A tryptophan on a helix is the most distinctive residue of this site on the Weiservirinae minor tail protein. The site also takes in a strand and a short second helix flanked by loops.

Target sequence: MPYTKSFRTIIPLEPGADLEVLRWLTRESFDRTAGNLGLTIVEYNEREVPWTDLPPKAAEHLPLRADEYTWHEFTAVGAIDEVAIEWLTAESAWRNAQAGGK

Starting nanobody: QVQLVESGGGMVQPGGSLRLSCAASGFTFSDFLMHWVRRAPGKGPEWVSTITGESGDISYADSVEGRFTISRDNAKNTLYLQMNSLKPEDTALYYCAKEKVSNGEWIFIYWGQGTQVTVSS

Co-folded model of the target and the binder:
Amino acid sequence: MPYTKSFRTIIPLEPGADLEVLRWLTRESFDRTAGNLGLTIVEYNEREVPWTDLPPKAAEHLPLRADEYTWHEFTAVGAIDEVAIEWLTAESAWRNAQAGGK
Amino acid sequence: QVQLVESGGGMVQPGGSLRLSCAASGFTFSDFLMHWVRRAPGKGPEWVSTITGESGDISYADSVEGRFTISRDNAKNTLYLQMNSLKPEDTALYYCAKEKVSNGEWIFIYWGQGTQVTVSS
């Protein structure tokens, strides 16, 4: 079993459509997909991608007039419990260092 | 071209019923999980229900369980949401969404434009 897995989607957003709904759907999907594999999301990123830069796998799902949409790439990293625990432990140590400076 | 088109929304009094439809085209419908998600005025999105394409597993949010029924017709490429015993709290823009995971690394998510459901006395 791999220690981590990456998840990626690139989604068109029609003019006037609600980007917050898109963000929510993507995050929920990543969390559920990772959870079904026994993974916890430890990293999440998003960026806008020019439609001319779309990778071939995303091009399988192109709508008509792909140049009229904004394209949003969402990526995430899921980790097995051992790696996720290490992440949480490091975050706790960072927070304790911040508090201990008083 | 990939499309999801919701329909069937409208105005209804508390206790009433509506049936939402989501017509899908441009992809192999039976390969995808399908969701209903809603967004009420002034609130963030809320997951409503999910149905899988192969196993037929169905799940609901606690707020709608027992009142809403999700179903799909893979032959017609259509997803449905039967909503009974509607409450003012169910007032929202309802979206259908498709999702598929390829080898666990690519997630293909699309959603429709939504259909408005308004429940008011």
């Amino acid at each position: 079993m791999p220690y981590t897995k990456s998840f990626r989607t690139i989604i068109p957003l029609e003019p006037g459509a609600d980007l917050e709904v898109l963000r929510w759907l993507t995050r929920e999907s990543f969390d559920r997909t990772a959870g079904n594999l026994g993974l916890t999301i430890v990293e999440y990123n998003e960026r806008e991608v020019p439609w001319t830069d779309l990778p071939p796998k995303a091009a399988e799902h192109l709508p008509l007039r792909a140049d009229e949409y904004t394209w949003h790439e969402f990526t995430a990293v899921g980790a097995i419990d051992e790696v996720a625990i290490e992440w949480l432990t490091a975050e706790s140590a960072w927070r304790n260092a911040q508090a201990g400076g008083k | 071209q990939v499309q999801l088109v919701e329909s069937g929304g409208g105005m209804v009094q508390p206790g009433g019923s509506l049936r939402l439809s989501c017509a899908a085209s441009g992809f192999t419908f039976s390969d995808f999980l399908m969701h209903w998600v809603r967004r009420a005025p002034g609130k963030g999105p809320e997951w409503v229900s999910t149905i899988t394409g192969e196993s037929g597993d169905i799940s609901y949010a606690d707020s709608v369980e027992g009142r809403f029924t999700i179903s799909r017709d893979n032959a017609k490429n259509t997803l449905y949401l039967q909503m009974n015993s509607l409450k003012p709290e169910d007032t929202a823009l309802y979206y259908c969404a498709k999702e598929k995971v390829s080898n666990g690394e690519w997630i293909f998510i699309y959603w429709g434009q939504g259909t408005q459901v308004t429940v008011s006395s």

All structures and binding outcomes here were predicted by computation, and none was measured in an assay. Residues belong to the nanobody unless marked as the target's, and numbering runs sequentially along each chain rather than by an antibody scheme.

## Trial 1: Ser102 and Glu105

Relative to the starting design, S102E/E105S in the CDR3 loop was predicted to favor complex formation, and it became the working design. The start could not be placed reliably on the target. Now Glu102 formed a salt bridge with target Lys57, while Ser105 lay against target Phe7 and made a backbone-to-backbone hydrogen bond with target Arg8 in the strand.

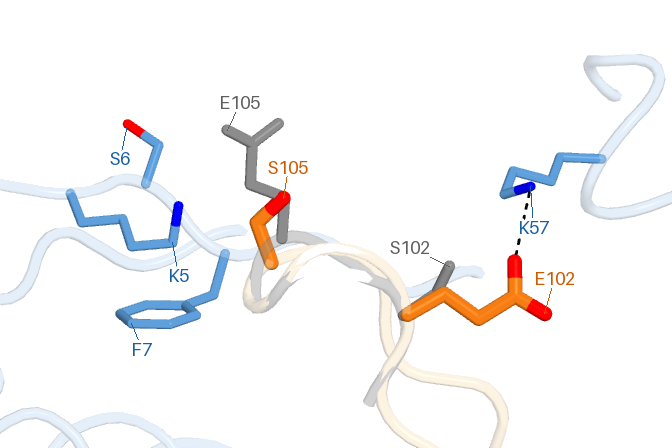
S102E/E105S, with old side chains gray, new ones orange, and target Lys5, Ser6, Phe7 and Lys57 blue. These views use one predicted model apiece and draw its polar contacts as dashes; a bond that most other predictions lack is treated as absent in the text.

## Trial 2: Ala97, Asn103 and Gly104

With A97R/N103D/G104P, binding was expected to fall far below that of the working design. Ala97 had rested on target Leu25, the other two had only grazed the target, and the variant had no dependable placement. A bulky charge beside leucine or a proline stiffening the loop could have been responsible.

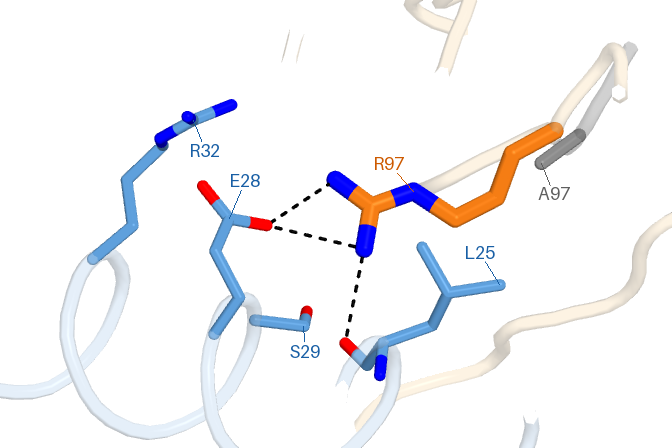
A97R with target Leu25, Glu28, Ser29 and Arg32.

## Trial 3: Glu102

E102G decreased the predicted affinity. The salt bridge to target Lys57 disappeared, as did Val2's contact with target His61, and new contacts from Ser105 and Trp106 to the target strand did not compensate. This lone replacement suggested that the charge pair mattered, though glycine may also have loosened the loop.

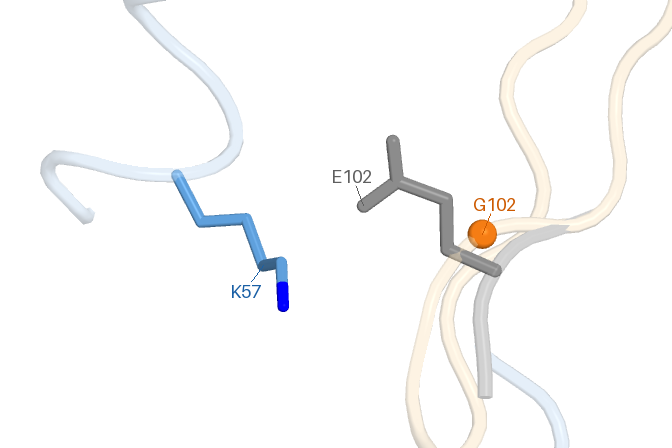
E102G with target Lys57.

## Trial 4: Ser105 and Trp106

Carrying S105E/W106I, the nanobody was predicted to bind worse than the working design. Ser105 had bonded to the target strand and Trp106 had spanned target Arg8, Ile10 and Lys57, but the variant's position was uncertain. Isoleucine probably could not cover the same surface, although the returning glutamate may have contributed.

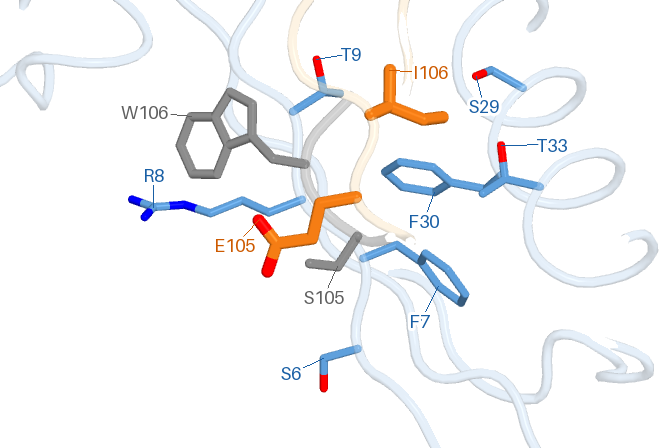
S105E/W106I laid onto the earlier design's pose, with target Ser6 to Thr9, Ser29, Phe30 and Thr33.

## Trial 5: Lys98, Asn103 and Ile107

The prediction placed K98S/N103Y/I107T above the working design, and all three replacements were carried forward. Neither Ser98 nor Tyr103 made a lasting contact, and their predecessors had made only faint ones. Thr107 kept the backbone bonds to target Arg8 and Thr9 but gave up isoleucine's contacts with target Phe30 and Thr33.

Elsewhere, Trp106 reached target Thr9 and Tyr110 gained a hydrogen bond to target His61, while Phe108 left target Lys57 and Tyr110 left target Pro12. These mixed changes did not clearly explain the gain.

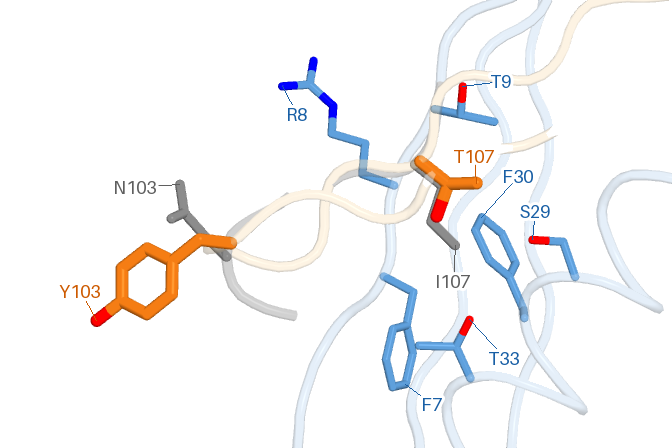
N103Y/I107T with target Phe7 to Thr9, Ser29, Phe30 and Thr33.

## Trial 6: Gly26 and Thr107

In the model, G26S/T107N seemed to disfavor complex formation. Ser26 in CDR1 lost glycine's faint touch on target His61. Asn107 kept the backbone bonds, added hydrogen bonds to target Ser29 and Thr33, and met target Phe30, but Tyr110 lost its bond to target His61. Burying a polar amide may have cost more than its new bonds repaid.

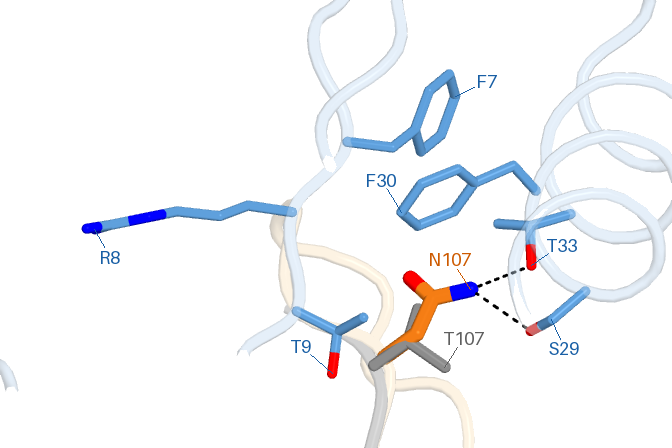
T107N with target Arg8, Thr9, Ser29, Phe30 and Thr33.

## Trial 7: Gly26 and Ala97

With G26Y/A97W, binding was expected to stay about level with the working design, which was retained. Tyr26 found no lasting partner, while Trp97 kept target Leu25 and added target Ser29. Gln1 gained a bond to the backbone of target Leu64, but Pro45 and Tyr110 lost interactions with target Glu20 and His61, respectively. The gains and losses may have cancelled.

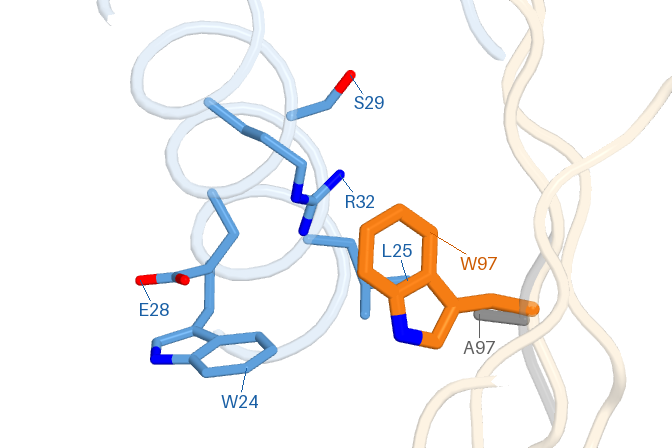
A97W with target Trp24, Leu25, Glu28, Ser29 and Arg32.

## Trial 8: Gly26 and Trp106

G26D/W106R sharply decreased the predicted affinity and left no trustworthy arrangement of the complex. Gly26 had only brushed target His61, whereas Trp106 had covered target Arg8, Thr9, Ile10, Lys57 and Ala58. Exchanging that ring for a positive charge between two basic residues was the likelier cause.

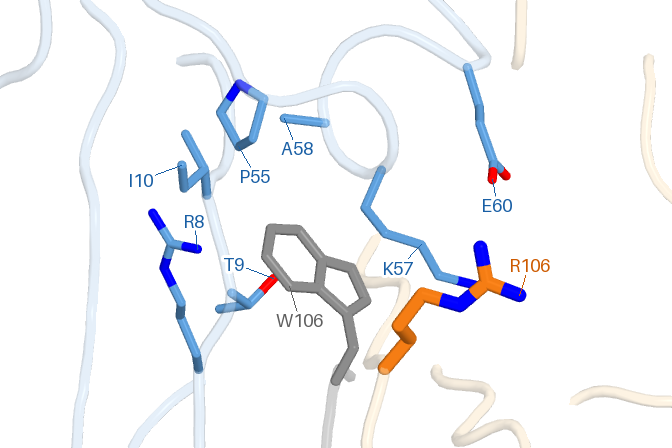
W106R laid onto the earlier design's pose, with target Arg8 to Ile10, Pro55, Lys57 and Ala58.

## Trial 9: Leu33, Glu102 and Ile109

Carrying L33W/E102H/I109F, the nanobody was predicted to bind far worse, with no settled position. Leu33 had skimmed target Arg32, Glu102 had paired with target Lys57, and Ile109 had nestled against target Ile11 and Thr26. Loss of the negative charge and crowding at 109 were both plausible causes.

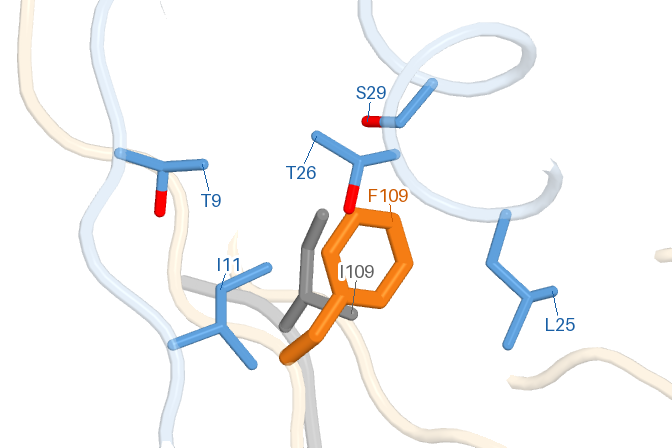
I109F with target Thr9, Ile11, Leu25, Thr26 and Ser29.

## Trial 10: Glu99

The computation put E99Q far below the working design. Glu99 had hydrogen-bonded to target Ser29 and formed a salt bridge with target Arg32, and the variant could not be placed reliably. Glutamine has nearly the same shape but no charge, so the charge pair on this helix was probably an anchor.

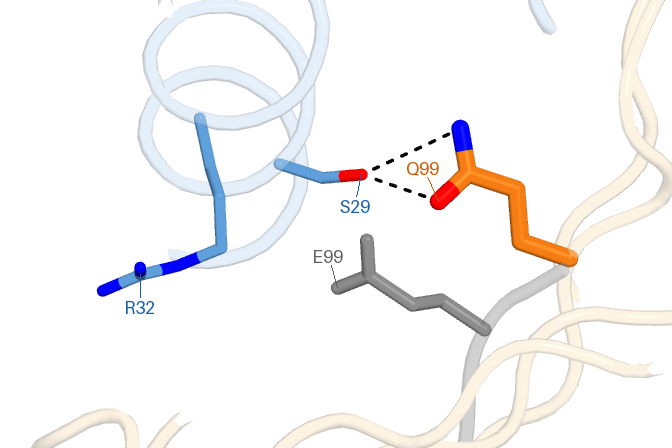
E99Q with target Ser29 and Arg32.

## Trial 11: Phe108 and Ile109

F108N/I109F was predicted to disfavor complex formation. Asn108 lost phenylalanine's slight contacts with target Lys57 and Glu60. Phe109 kept target Ile11 and Thr26 and added target Leu22 and Leu25, while Tyr110's bond to target His61 broke. Wider contact did not mean a better fit, perhaps because the ring displaced its neighbors.

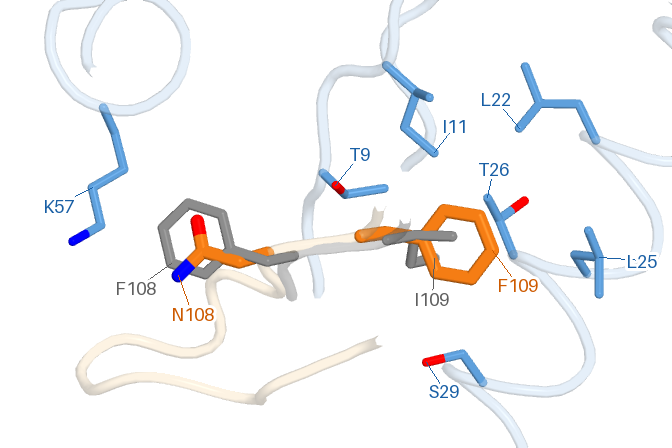
F108N/I109F with target Ile11, Leu22, Leu25, Thr26 and Lys57.

## Trial 12: Trp106 and Thr107

With W106Q/T107M, binding was expected to drop steeply. Gln106 merely grazed target Arg8 and Lys57. Met107 reached target Ser29, Phe30 and Thr33, but both it and Ser105 lost their backbone bonds to target Arg8. The Glu102 salt bridge and Tyr110 hydrogen bond also went. Tryptophan may have braced the whole loop, though methionine could also have disturbed it.

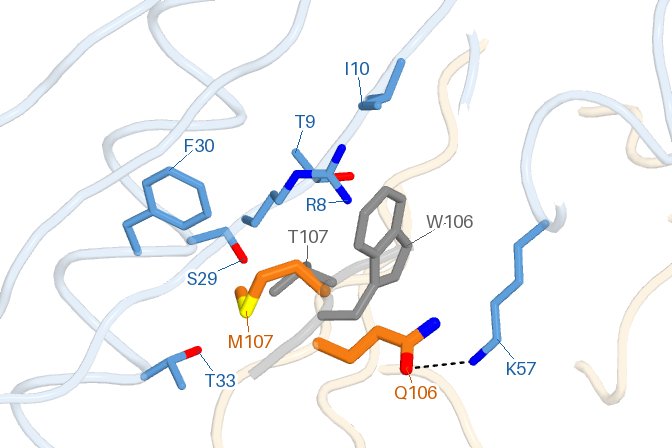
W106Q/T107M with target Arg8 to Ile10, Ser29, Phe30, Thr33 and Lys57.

## Trial 13: Val101 and Ser105

V101L/S105Q greatly reduced the modelled affinity and left the complex ill defined. Val101 had sat on target Thr33, and Ser105 had fitted against target Phe7 while bonding to target Lys5, Ser6 and Arg8. Both new side chains were longer, suggesting limited room at one or both positions.

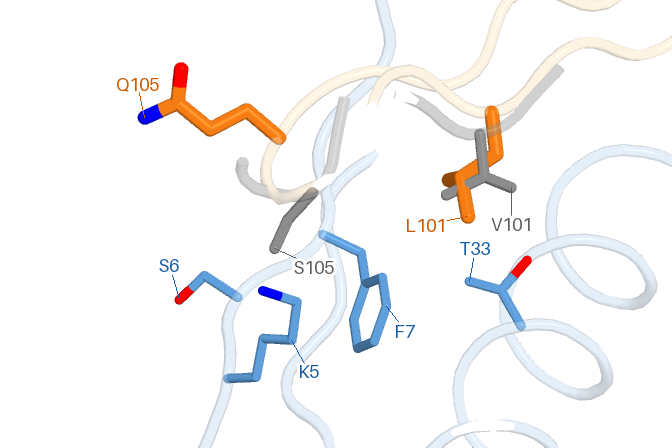
V101L/S105Q with target Lys5, Ser6, Phe7 and Thr33.

## Trial 14: Leu33 and Tyr110

Carrying L33W/Y110Q, the nanobody was predicted to bind much like the working design, and the pair was not kept. Trp33 leaned more fully on target Arg32, while Gln110 only brushed target His61. Val2 gained a backbone bond to target Leu62 and Phe108 met target Lys57, but Glu102 approached the like charge of target Glu60. Tyrosine's hydrogen bond appeared dispensable in this setting.

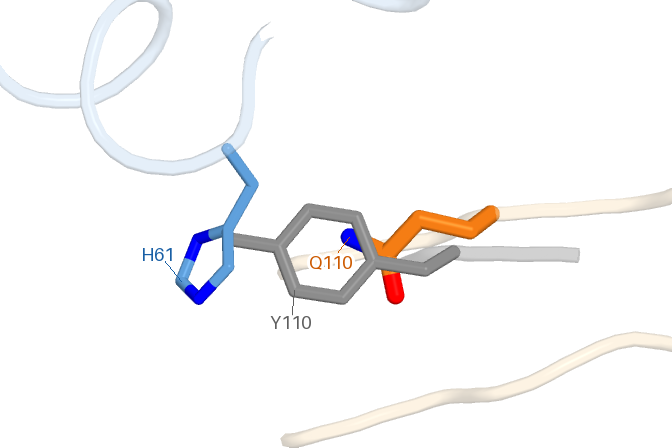
Y110Q with target His61.

## Trial 15: His35, Trp106 and Ile109

The prediction ranked H35W/W106D/I109R far below the working design, without a credible bound position. His35 had lightly touched target Arg32, while Trp106 and Ile109 had covered surfaces including target Ile10 and Ile11. Putting charges in place of two hydrophobic side chains probably hurt, but no single replacement could be blamed.

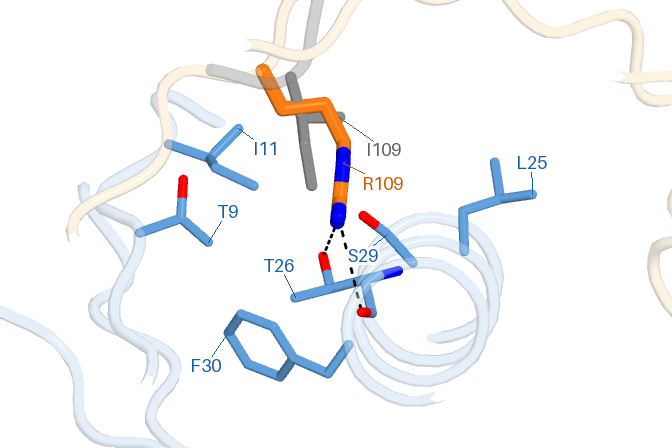
I109R with target Thr9, Ile11, Leu25, Thr26, Ser29 and Phe30.

## Trial 16: Trp106 and Ile109

In the model, W106E/I109V strongly disfavored complex formation and gave no reliable placement. Glutamate might seem suited to target Arg8 and Lys57, but charge probably could not substitute for tryptophan's broad face. Valine also offered less bulk to target Ile11 and Thr26.

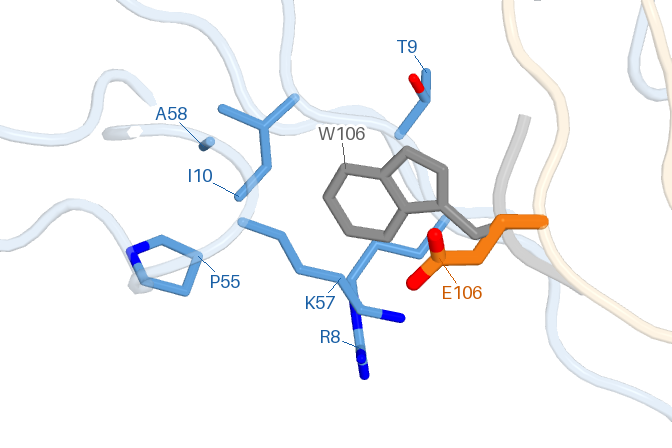
W106E with target Arg8 to Ile10, Pro55, Lys57 and Ala58.

## Trial 17: Leu33

With L33Y, binding was expected to decrease. Tyr33 lost leucine's glancing contact with target Arg32, while Ile109 gained one with target Leu25. These small shifts did not explain the decline.

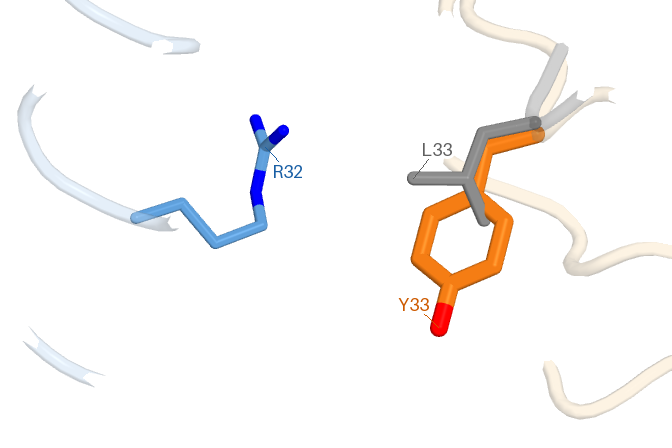
L33Y with target Arg32.

## Trial 18: Thr107, Ile109 and Tyr110

T107L/I109Y/Y110L lowered the predicted affinity by a wide margin and left the nanobody's position unresolved. Thr107 had bonded to the target strand, Ile109 had lain against target Ile11 and Thr26, and Tyr110 had bonded to target His61. An oversized ring at 109 would fit the phenylalanine results, though none of those trials isolated that position.

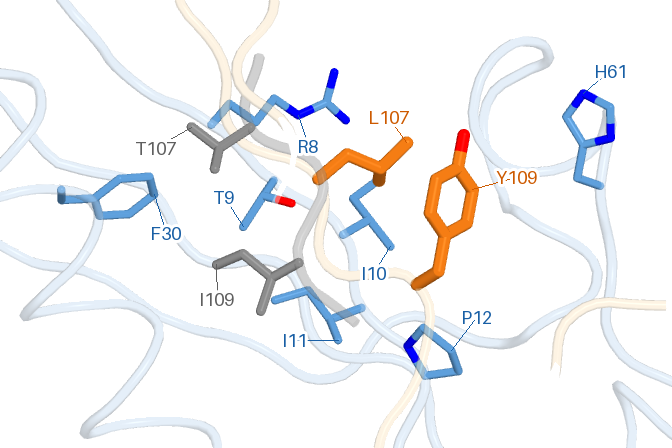
T107L/I109Y with target Arg8 to Pro12, Phe30 and His61.

## Trial 19: Thr107

Carrying T107I, the nanobody was predicted to bind better than the working design, and the replacement was kept. Ile107 preserved the backbone bonds to target Arg8 and Thr9 and regained contact with target Phe30 and Thr33, a patch that apparently suited its nonpolar side chain. The gain in trial 5 therefore probably came from K98S, N103Y or both.

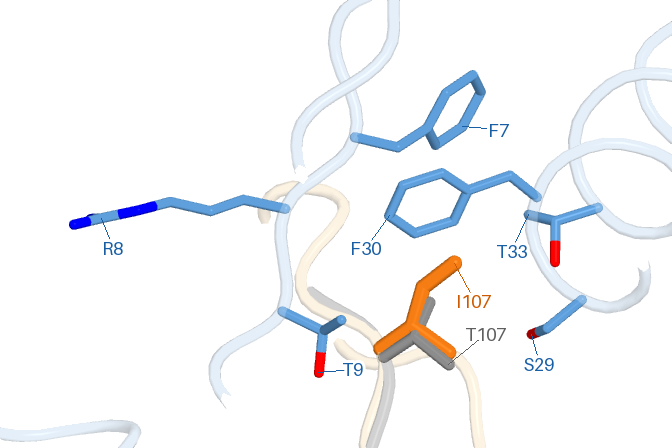
T107I with target Phe7 to Thr9, Ser29, Phe30 and Thr33.

## What the predictions favored

The best design came from trial 19 and differed from the start by K98S/S102E/N103Y/E105S. It ranked far above the start in predicted binding, with a confidently modelled interface.

Final nanobody: QVQLVESGGGMVQPGGSLRLSCAASGFTFSDFLMHWVRRAPGKGPEWVSTITGESGDISYADSVEGRFTISRDNAKNTLYLQMNSLKPEDTALYYCASEKVEYGSWIFIYWGQGTQVTVSS

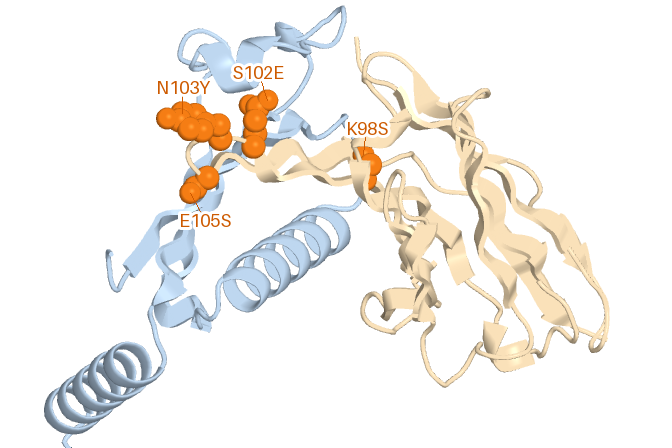
The whole final complex, with the target pale blue, the nanobody pale orange and side chains that differ from the start as orange spheres.

Framework residues, which were never varied, covered a largely hydrophobic patch. Val37, Pro45 and Trp47 met target Trp24, Tyr95 and Trp111 met target Val21, and nearby Arg39 paired with target Asp18.

In CDR3, the predictions favored backbone bonding from positions 105 and 107 to the target strand. Single replacements supported negative charges at 99 and 102, facing target Arg32 and Lys57, and isoleucine over threonine at 107. Combined replacements pointed less directly to a broad tryptophan at 106, a small serine at 105, and compact hydrophobic side chains at 101 and 109. Positions 26, 97 and 110 tolerated some change.

The predictions argued against removing either negative charge or placing tyrosine at 33. They also disfavored every combination that replaced Trp106, lengthened the side chain at 105, or put a ring or a charge at 109.